Side-chain swaps in a minibinder against a DinB-like protein

The binder covered a surface of helices and loops where exposed hydrophobic side chains lay among charged ones. The target was a DinB-like domain-containing protein from unclassified candidate division Zixibacteria, possibly a single domain of it, and the binder was 71 residues long. All structures and binding effects here were computed, and would have to be confirmed by experiment.

Target sequence: MFFSMLFTELIEKANKIVDDLMAVIEEMDNKEITASKTIGEWSVKDTLAHITIWEEEAAKAFEIWKLGIEPDWLHIKDLDEFNNTTVKERRRLSLSKIKEQLRMVHNGVIENIKSVSEDEYLNRGGIPKWLIILITSHIDEHTAKIKAYKNSLKGRT

Starting binder: MTEEEIDEIIAAFFEYMEEHGLADKAEKYADDFREALRFLSRNPRAKDLNLKTDEDHIKFFLKFIGLDLDN

Predicted structure:
């Protein structure tokens, strides 16, 4: 198994997933993005904040992992409460600010992942699965919800 | 949690996802879910999550990955 090939593919996939998300958002107007309760109880903007929050959580957990410690996530006692509280706290921010935060945290996580040597990953059992999920699948699944909403807008205007 | 218990929850996961029209997602995520269950099994704080049933574990995992099926 060529770790460097798999590592490069992961990074390219994670970056493409964020680029695809941003492209979807770019096709929507502010009214569509800020409309409440369009993604379950959230707006598209809320969903972007949620993605950003979990990339921040991934960044924090990765720092713990780098110390040789398996993250225990003790600060999150209830996922629903955490998700709703953290999203609510970011509603005061503009769309432009949320997009900026998402780009910054994503790029920071990617650079931090790259800073760890291949040998350290191999000695630790590879890249943590929770990290892979949070920078790829988690974003991709939420992007699918945004696409579904966007498609539902056909014929409304 | 034993390997037998994990296998039982994984079987329930496939059934649950098929019931919700997401059989392809079950295949996509089954290995990740198995690893998550092993993580919960070795984490002493997992008791604080109050995950008692197979469905509790399934719903927790789906929420974590962003595949939220509940309204």
């Amino acid at each position: 198994m060529f770790f460097s090939m798999l590592f490069t593919e992961l990074i390219e996939k994670a970056n493409k997933i964020v680029d695809d998300l941003m492209a979807v958002i770019e096709e929507m107007d502010n009214k569509e993005i800020t409309a409440s309760k369009t993604i379950g109880e959230w707006s598209v903007k809320d969903t972007l904040a949620h993605i950003t929050i979990w990339e921040e959580e991934a960044a924090k957990a990765f720092e713990i992992w780098k110390l040789g410690i398996e993250p225990d996530w003790l600060h999150i006692k209830d996922l629903d409460e955490f998700n709703n509280t953290t999203v609510k706290e970011r509603r005061r921010l503009s769309l432009s600010k949320i997009k900026e935060q998402l780009r910054m945290v994503h790029n920071g996580v990617i650079e931090n992942i790259k800073s760890v040597s291949e040998d350290e990953y191999l000695n630790r059992g590879g890249i943590p699965k929770w990290l892979i999920i949070l920078i790829t699948s988690h974003i991709d699944e939420h992007t699918a919800k945004i696409k579904a909403y966007k498609n539902s807008l056909k014929g409304r205007t | 949690m034993t390997e037998e218990e994990i296998d039982e929850i994984i079987a329930a996961f496939f059934e649950y996802m098929e019931e919700h029209g997401l059989a392809d997602k079950a295949e996509k995520y089954a290995d990740d879910f198995r690893e998550a269950l092993r993580f919960l099994s070795r984490n002493p704080r997992a008791k604080d999550l109050n995950l008692k049933t197979d469905e509790d574990h399934i719903k927790f995992f789906l929420k974590f990955i962003g595949l939220d099926l509940d309204n």

In the starting model, binder helix 2 ran past target E141, S137, I133, W73 and E70. Helix 3 touched target L74, and helix 4 lay against target L79, D80, I133 and L134. Each design was compared with the parent sequence, meaning the best one up to that point.

The first design carried F39E, replacing a helix 2 ring that rested against target E70 and W73. The swap was computed to be unfavorable. No reliable binding pose emerged, perhaps because this sequence could not compensate for trading a packed ring for a charge.

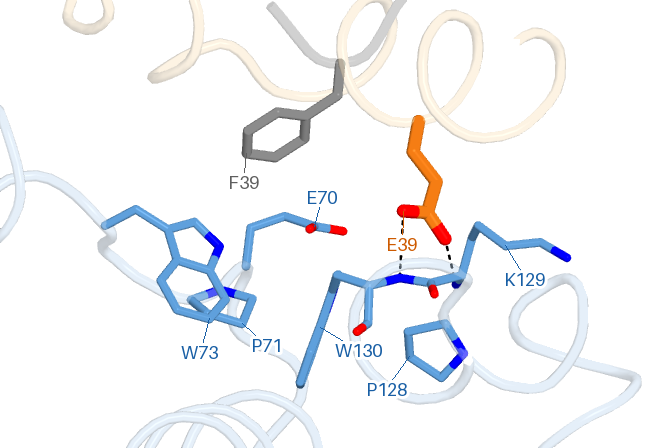
F39E near target E70, W73, K129 and W130, with the old side chain gray, the new one orange and target residues blue. The close-ups each come from a single predicted structure, whose polar contacts are dashed; the text counts only contacts that most of the models share.

The second design combined A36F/I65V. Binder A36, in helix 2, had no consistent target contact, while I65, in helix 4, lay against target I133. The pair was computed to be strongly favorable and entered the parent sequence. F36 still made no lasting contact, and V65 stayed on I133. Elsewhere, binder F64 gained packing with target W130, binder K25 with target E141, and binder Y29 formed a hydrogen bond to target S137. The helices may have settled more closely onto the surface, but neither swap could be credited alone.

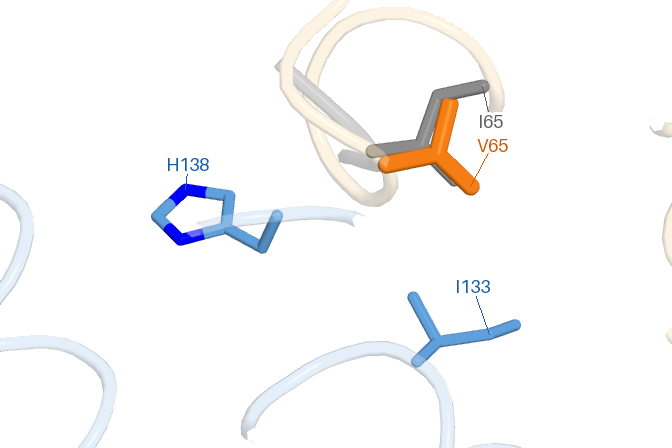
I65V beside target I133 and H138.

In L49I/F60M, the helix 3 leucine had grazed target I76 and the helix 4 phenylalanine had rested on target L79. The combined effect was computed to be highly unfavorable, and the binder could no longer be placed reliably. Both replacements were hydrophobic, which suggested that shape mattered at one or both sites.

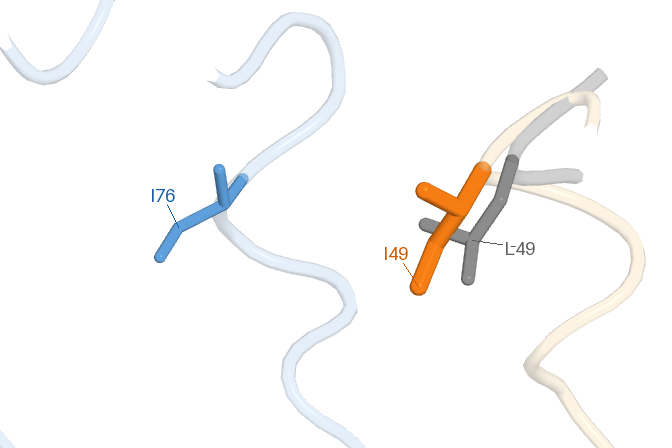
L49I near target I76.

I58V shortened a helix 4 residue that had no regular contact with the target. This was computed to be unfavorable. The valine made none either, so the interface contacts offered no explanation.

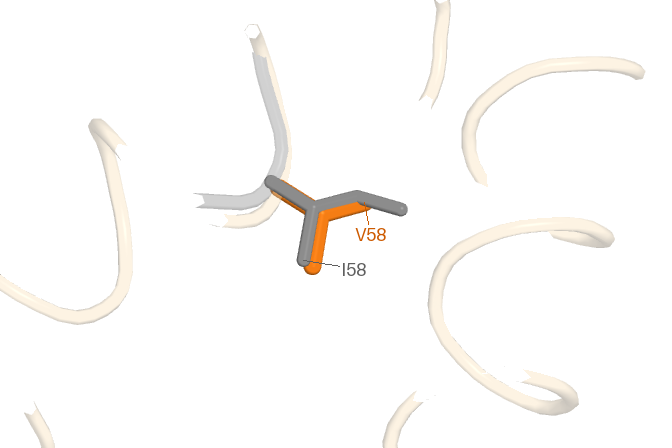
I58V, with no target residue close enough to be drawn.

R45K exchanged a helix 3 arginine lying against target L74 for another positive residue. The design was computed to be unfavorable. Lysine kept the L74 contact, and binder D48 gained a salt bridge to target K77, which left the decline unexplained.

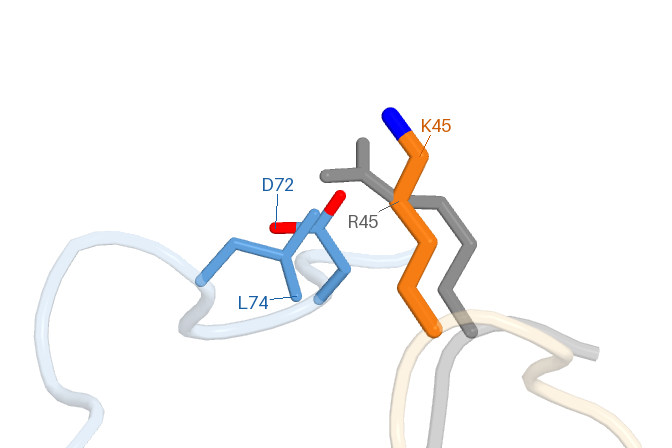
R45K beside target D72 and L74.

D70K reversed a charge in the binder's terminal loop, where the aspartate had brushed target I39, G40 and E41. Its effect was computed to be very unfavorable, with no dependable pose. Although lysine might seem a better neighbor for E41, the aspartate may have helped hold the loop in shape.

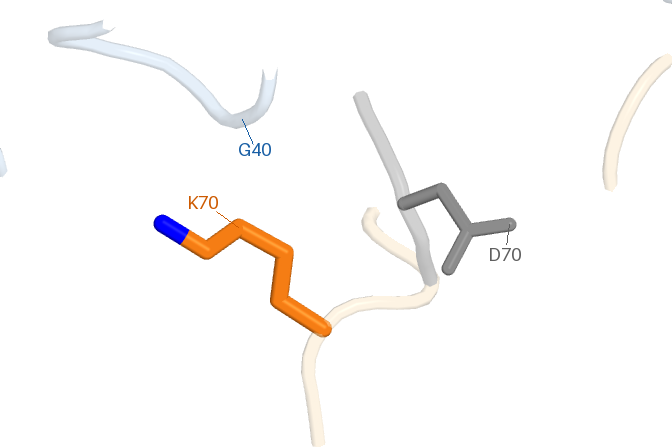
D70K near target G40, with the variant laid onto the earlier design's pose.

V65H put histidine in place of the binder valine that contacted target I133. The swap was computed to be strongly unfavorable. The model lost any well-defined placement, possibly because a larger, polar ring fitted poorly into this hydrophobic spot.

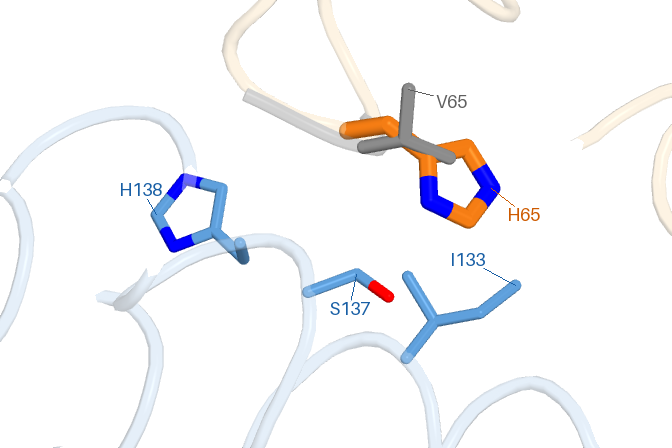
V65H near target I133, S137 and H138, with the variant laid onto the earlier design's pose.

F39E was next made in the parent sequence containing A36F/I65V, where the phenylalanine lay against target E70 and D72. Here it was computed to be favorable and was kept. The glutamate packed with target P128 and K129 and accepted hydrogen bonds from the backbone of K129 and W130. Those residues began a target helix, where free backbone NH groups generally suit a carboxylate. Binder D32 shifted from target I133 to K129, binder F36 reached target W130, and binder N43 met target E70. Hydrogen bonds from binder Y29 to target S137 and from binder N71 to the target E41 backbone were lost. The contrast with the first design suggested that one or both of the earlier swaps had enabled this arrangement.

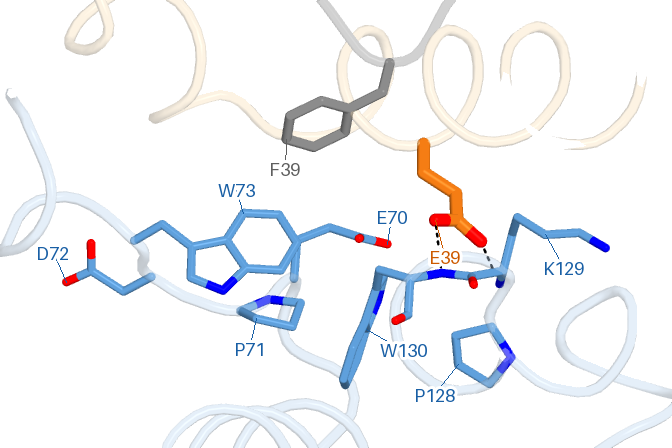
F39E among target E70, D72, P128, K129 and W130.

F60V replaced the binder ring on target L79 with a small branched side chain. The result was computed to be highly unfavorable, and no trustworthy pose remained. Valine was probably too short to cover L79. Together with L49I/F60M, this was consistent with a need for phenylalanine's broad, flat surface.

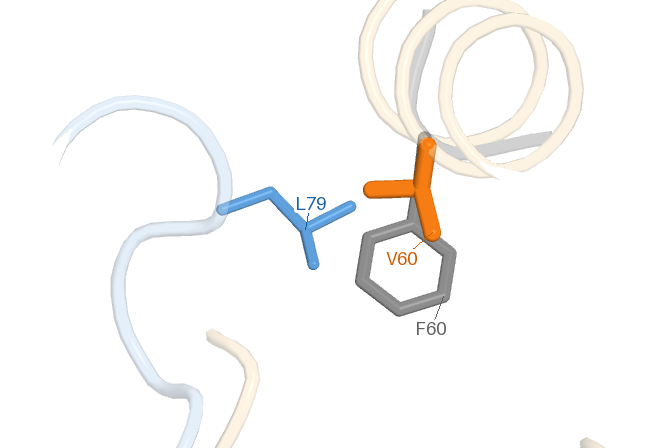
F60V beside target L79, with the variant laid onto the earlier design's pose.

Y29L removed a helix 2 tyrosine that lay across target S137 and E141 and hydrogen-bonded to the latter. It was computed to be strongly unfavorable. Leucine held no contact with the target, and packing between binder F61 and target I133 disappeared. So did the binder K28 salt bridge to target E141, although binder D68 also moved away from the like-charged target D80. Tyrosine's reach and hydroxyl probably anchored this part of the helix.

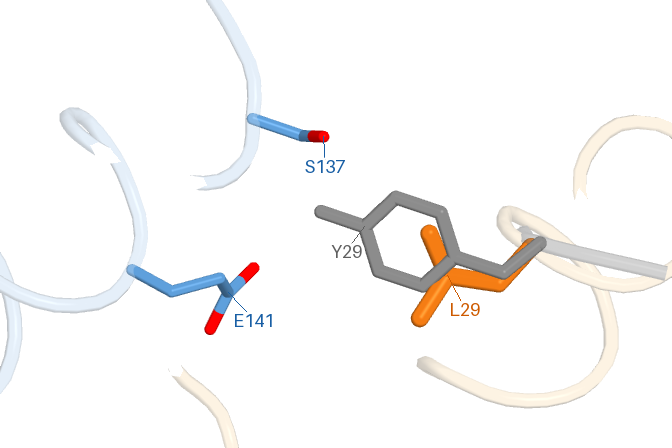
Y29L beside target S137 and E141.

R45K was then made in the parent sequence containing E39, where the arginine formed a salt bridge to target D72 and rested on L74. In this setting it was computed to be favorable and was carried forward. Lysine only skimmed D72 and L74, so the contacts did not account for the gain. As at position 39, the same swap had gone opposite ways in different backgrounds.

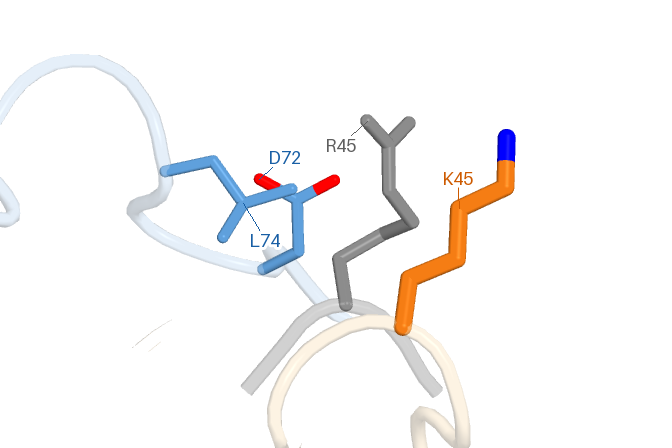
R45K beside target D72 and L74.

A46K/L67E introduced charges at a helix 3 alanine that just reached target D72 and at a binder loop leucine lying on target E141. Together they were computed to be very unfavorable, leaving the pose unresolved. Repulsion between the new glutamate and E141 was a plausible cause, though the lysine's share could not be separated.

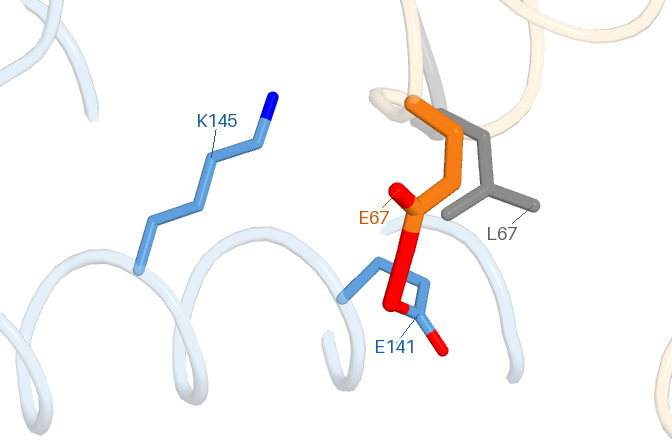
L67E near target E141 and K145.

N71S shortened the binder's last residue. The asparagine had packed against target W42 and hydrogen-bonded to the target I39 backbone, while its own backbone bonded to target K145. The swap was computed to be highly unfavorable. Serine kept none of these contacts, suggesting that the longer amide had pinned down the end of the chain.

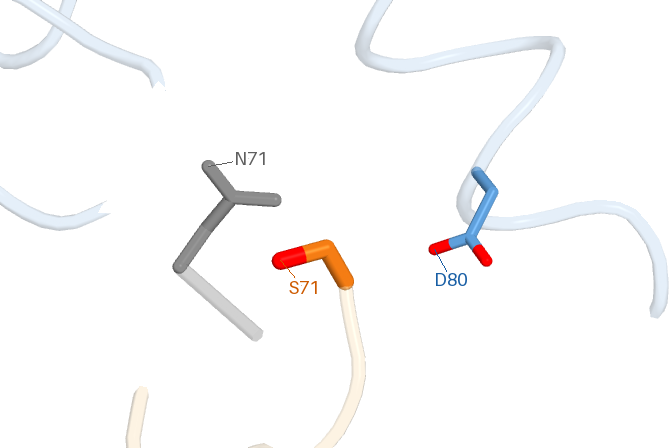
N71S near target D80, with the old binder laid onto the new pose.

E39D shortened the binder glutamate that packed with target P128, K129 and W130 and bonded to the backbone of the last two. This was computed to be strongly unfavorable. Aspartate retained the hydrogen bonds but lost the packing, so the correct charge apparently needed glutamate's length as well.

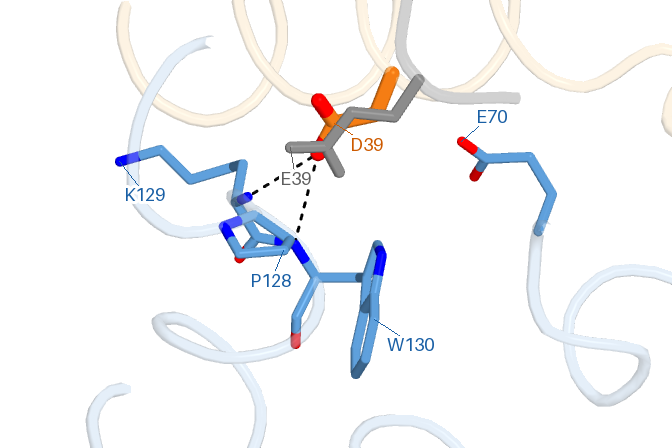
E39D near target E70, P128, K129 and W130.

In L40V/V65M, the helix 2 leucine had lightly touched target W73, and the valine had sat at the fringe of target I133, S137, H138 and E141. The design was computed to be very unfavorable. V40 lost touch with the target, while M65 packed against I133 and S137. Binder K28 lost its salt bridge to target E141, and binder N71 lost its hold on target W42 and K145. A longer residue at 65 may have displaced its neighbors, but L40V could equally have contributed.

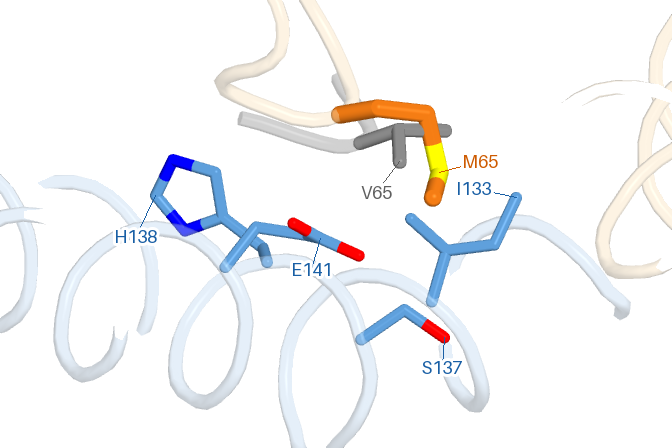
V65M among target I133, S137, H138 and E141.

E39Q neutralized the binder glutamate seated against target P128, K129 and W130. The change was computed to be highly unfavorable. Glutamine still packed with P128 and K129 and bonded to the K129 backbone, but it lost both kinds of contact with W130. Length alone thus seemed insufficient, probably because an amide accepts hydrogen bonds less well than a carboxylate.

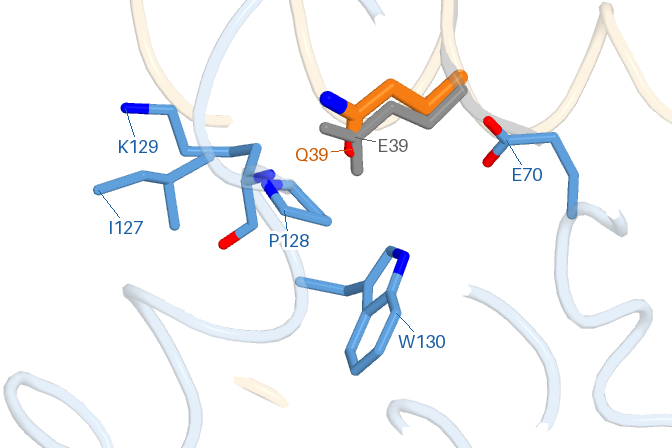
E39Q near target P128, K129 and W130.

K28D reversed the charge of a helix 2 lysine that formed a salt bridge with target E141. It was computed to be strongly unfavorable. Aspartate made no lasting target contact, and binder L49 came away from target L74. A short acid probably suited the neighborhood of E141 poorly.

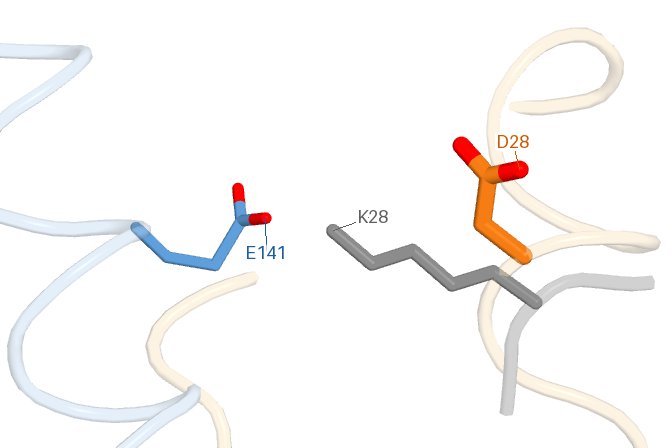
K28D near target E141.

The best design overall carried A36F/F39E/R45K/I65V. It was computed to be much more favorable than the start, and its interface was predicted with confidence.

Final binder: MTEEEIDEIIAAFFEYMEEHGLADKAEKYADDFREFLRELSRNPKAKDLNLKTDEDHIKFFLKFVGLDLDN

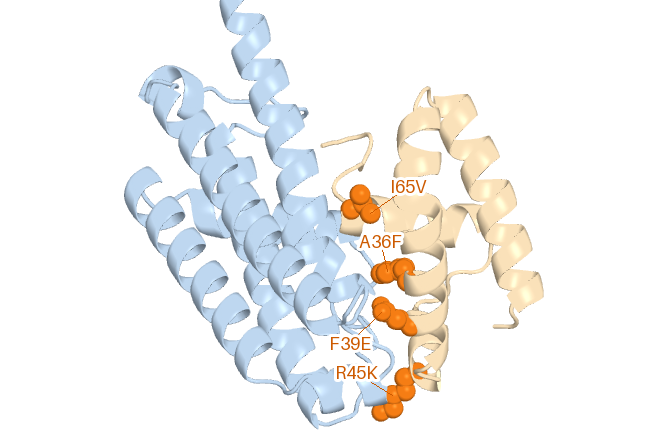
The final complex, with the target pale blue, the binder pale orange and side chains that differ from the start as orange spheres.

Against this target, the predictions favored lysine and tyrosine around target E141, supplied by binder K25, K28 and Y29. They favored a glutamate at binder position 39 against the backbone of target K129 and W130, with binder D32 pairing with K129, but only once A36F/I65V was present. Hydrophobic cover came from binder F36 on target W130, L49 on target W73 and L74, F60 on target L79, F61 on target I133, and F64 on target W54, W73, I76 and L134. Binder K63 paired with target D80, and the tail held through binder L67 on target E141 and an asparagine at 71 on target W42. Position 65 did best with a compact valine, and lysine at 45 helped only alongside E39. The predictions argued against acids facing target E141, a shorter or neutral substitute for binder E39, smaller residues at binder positions 29, 60 and 71, histidine at 65 and lysine at 70.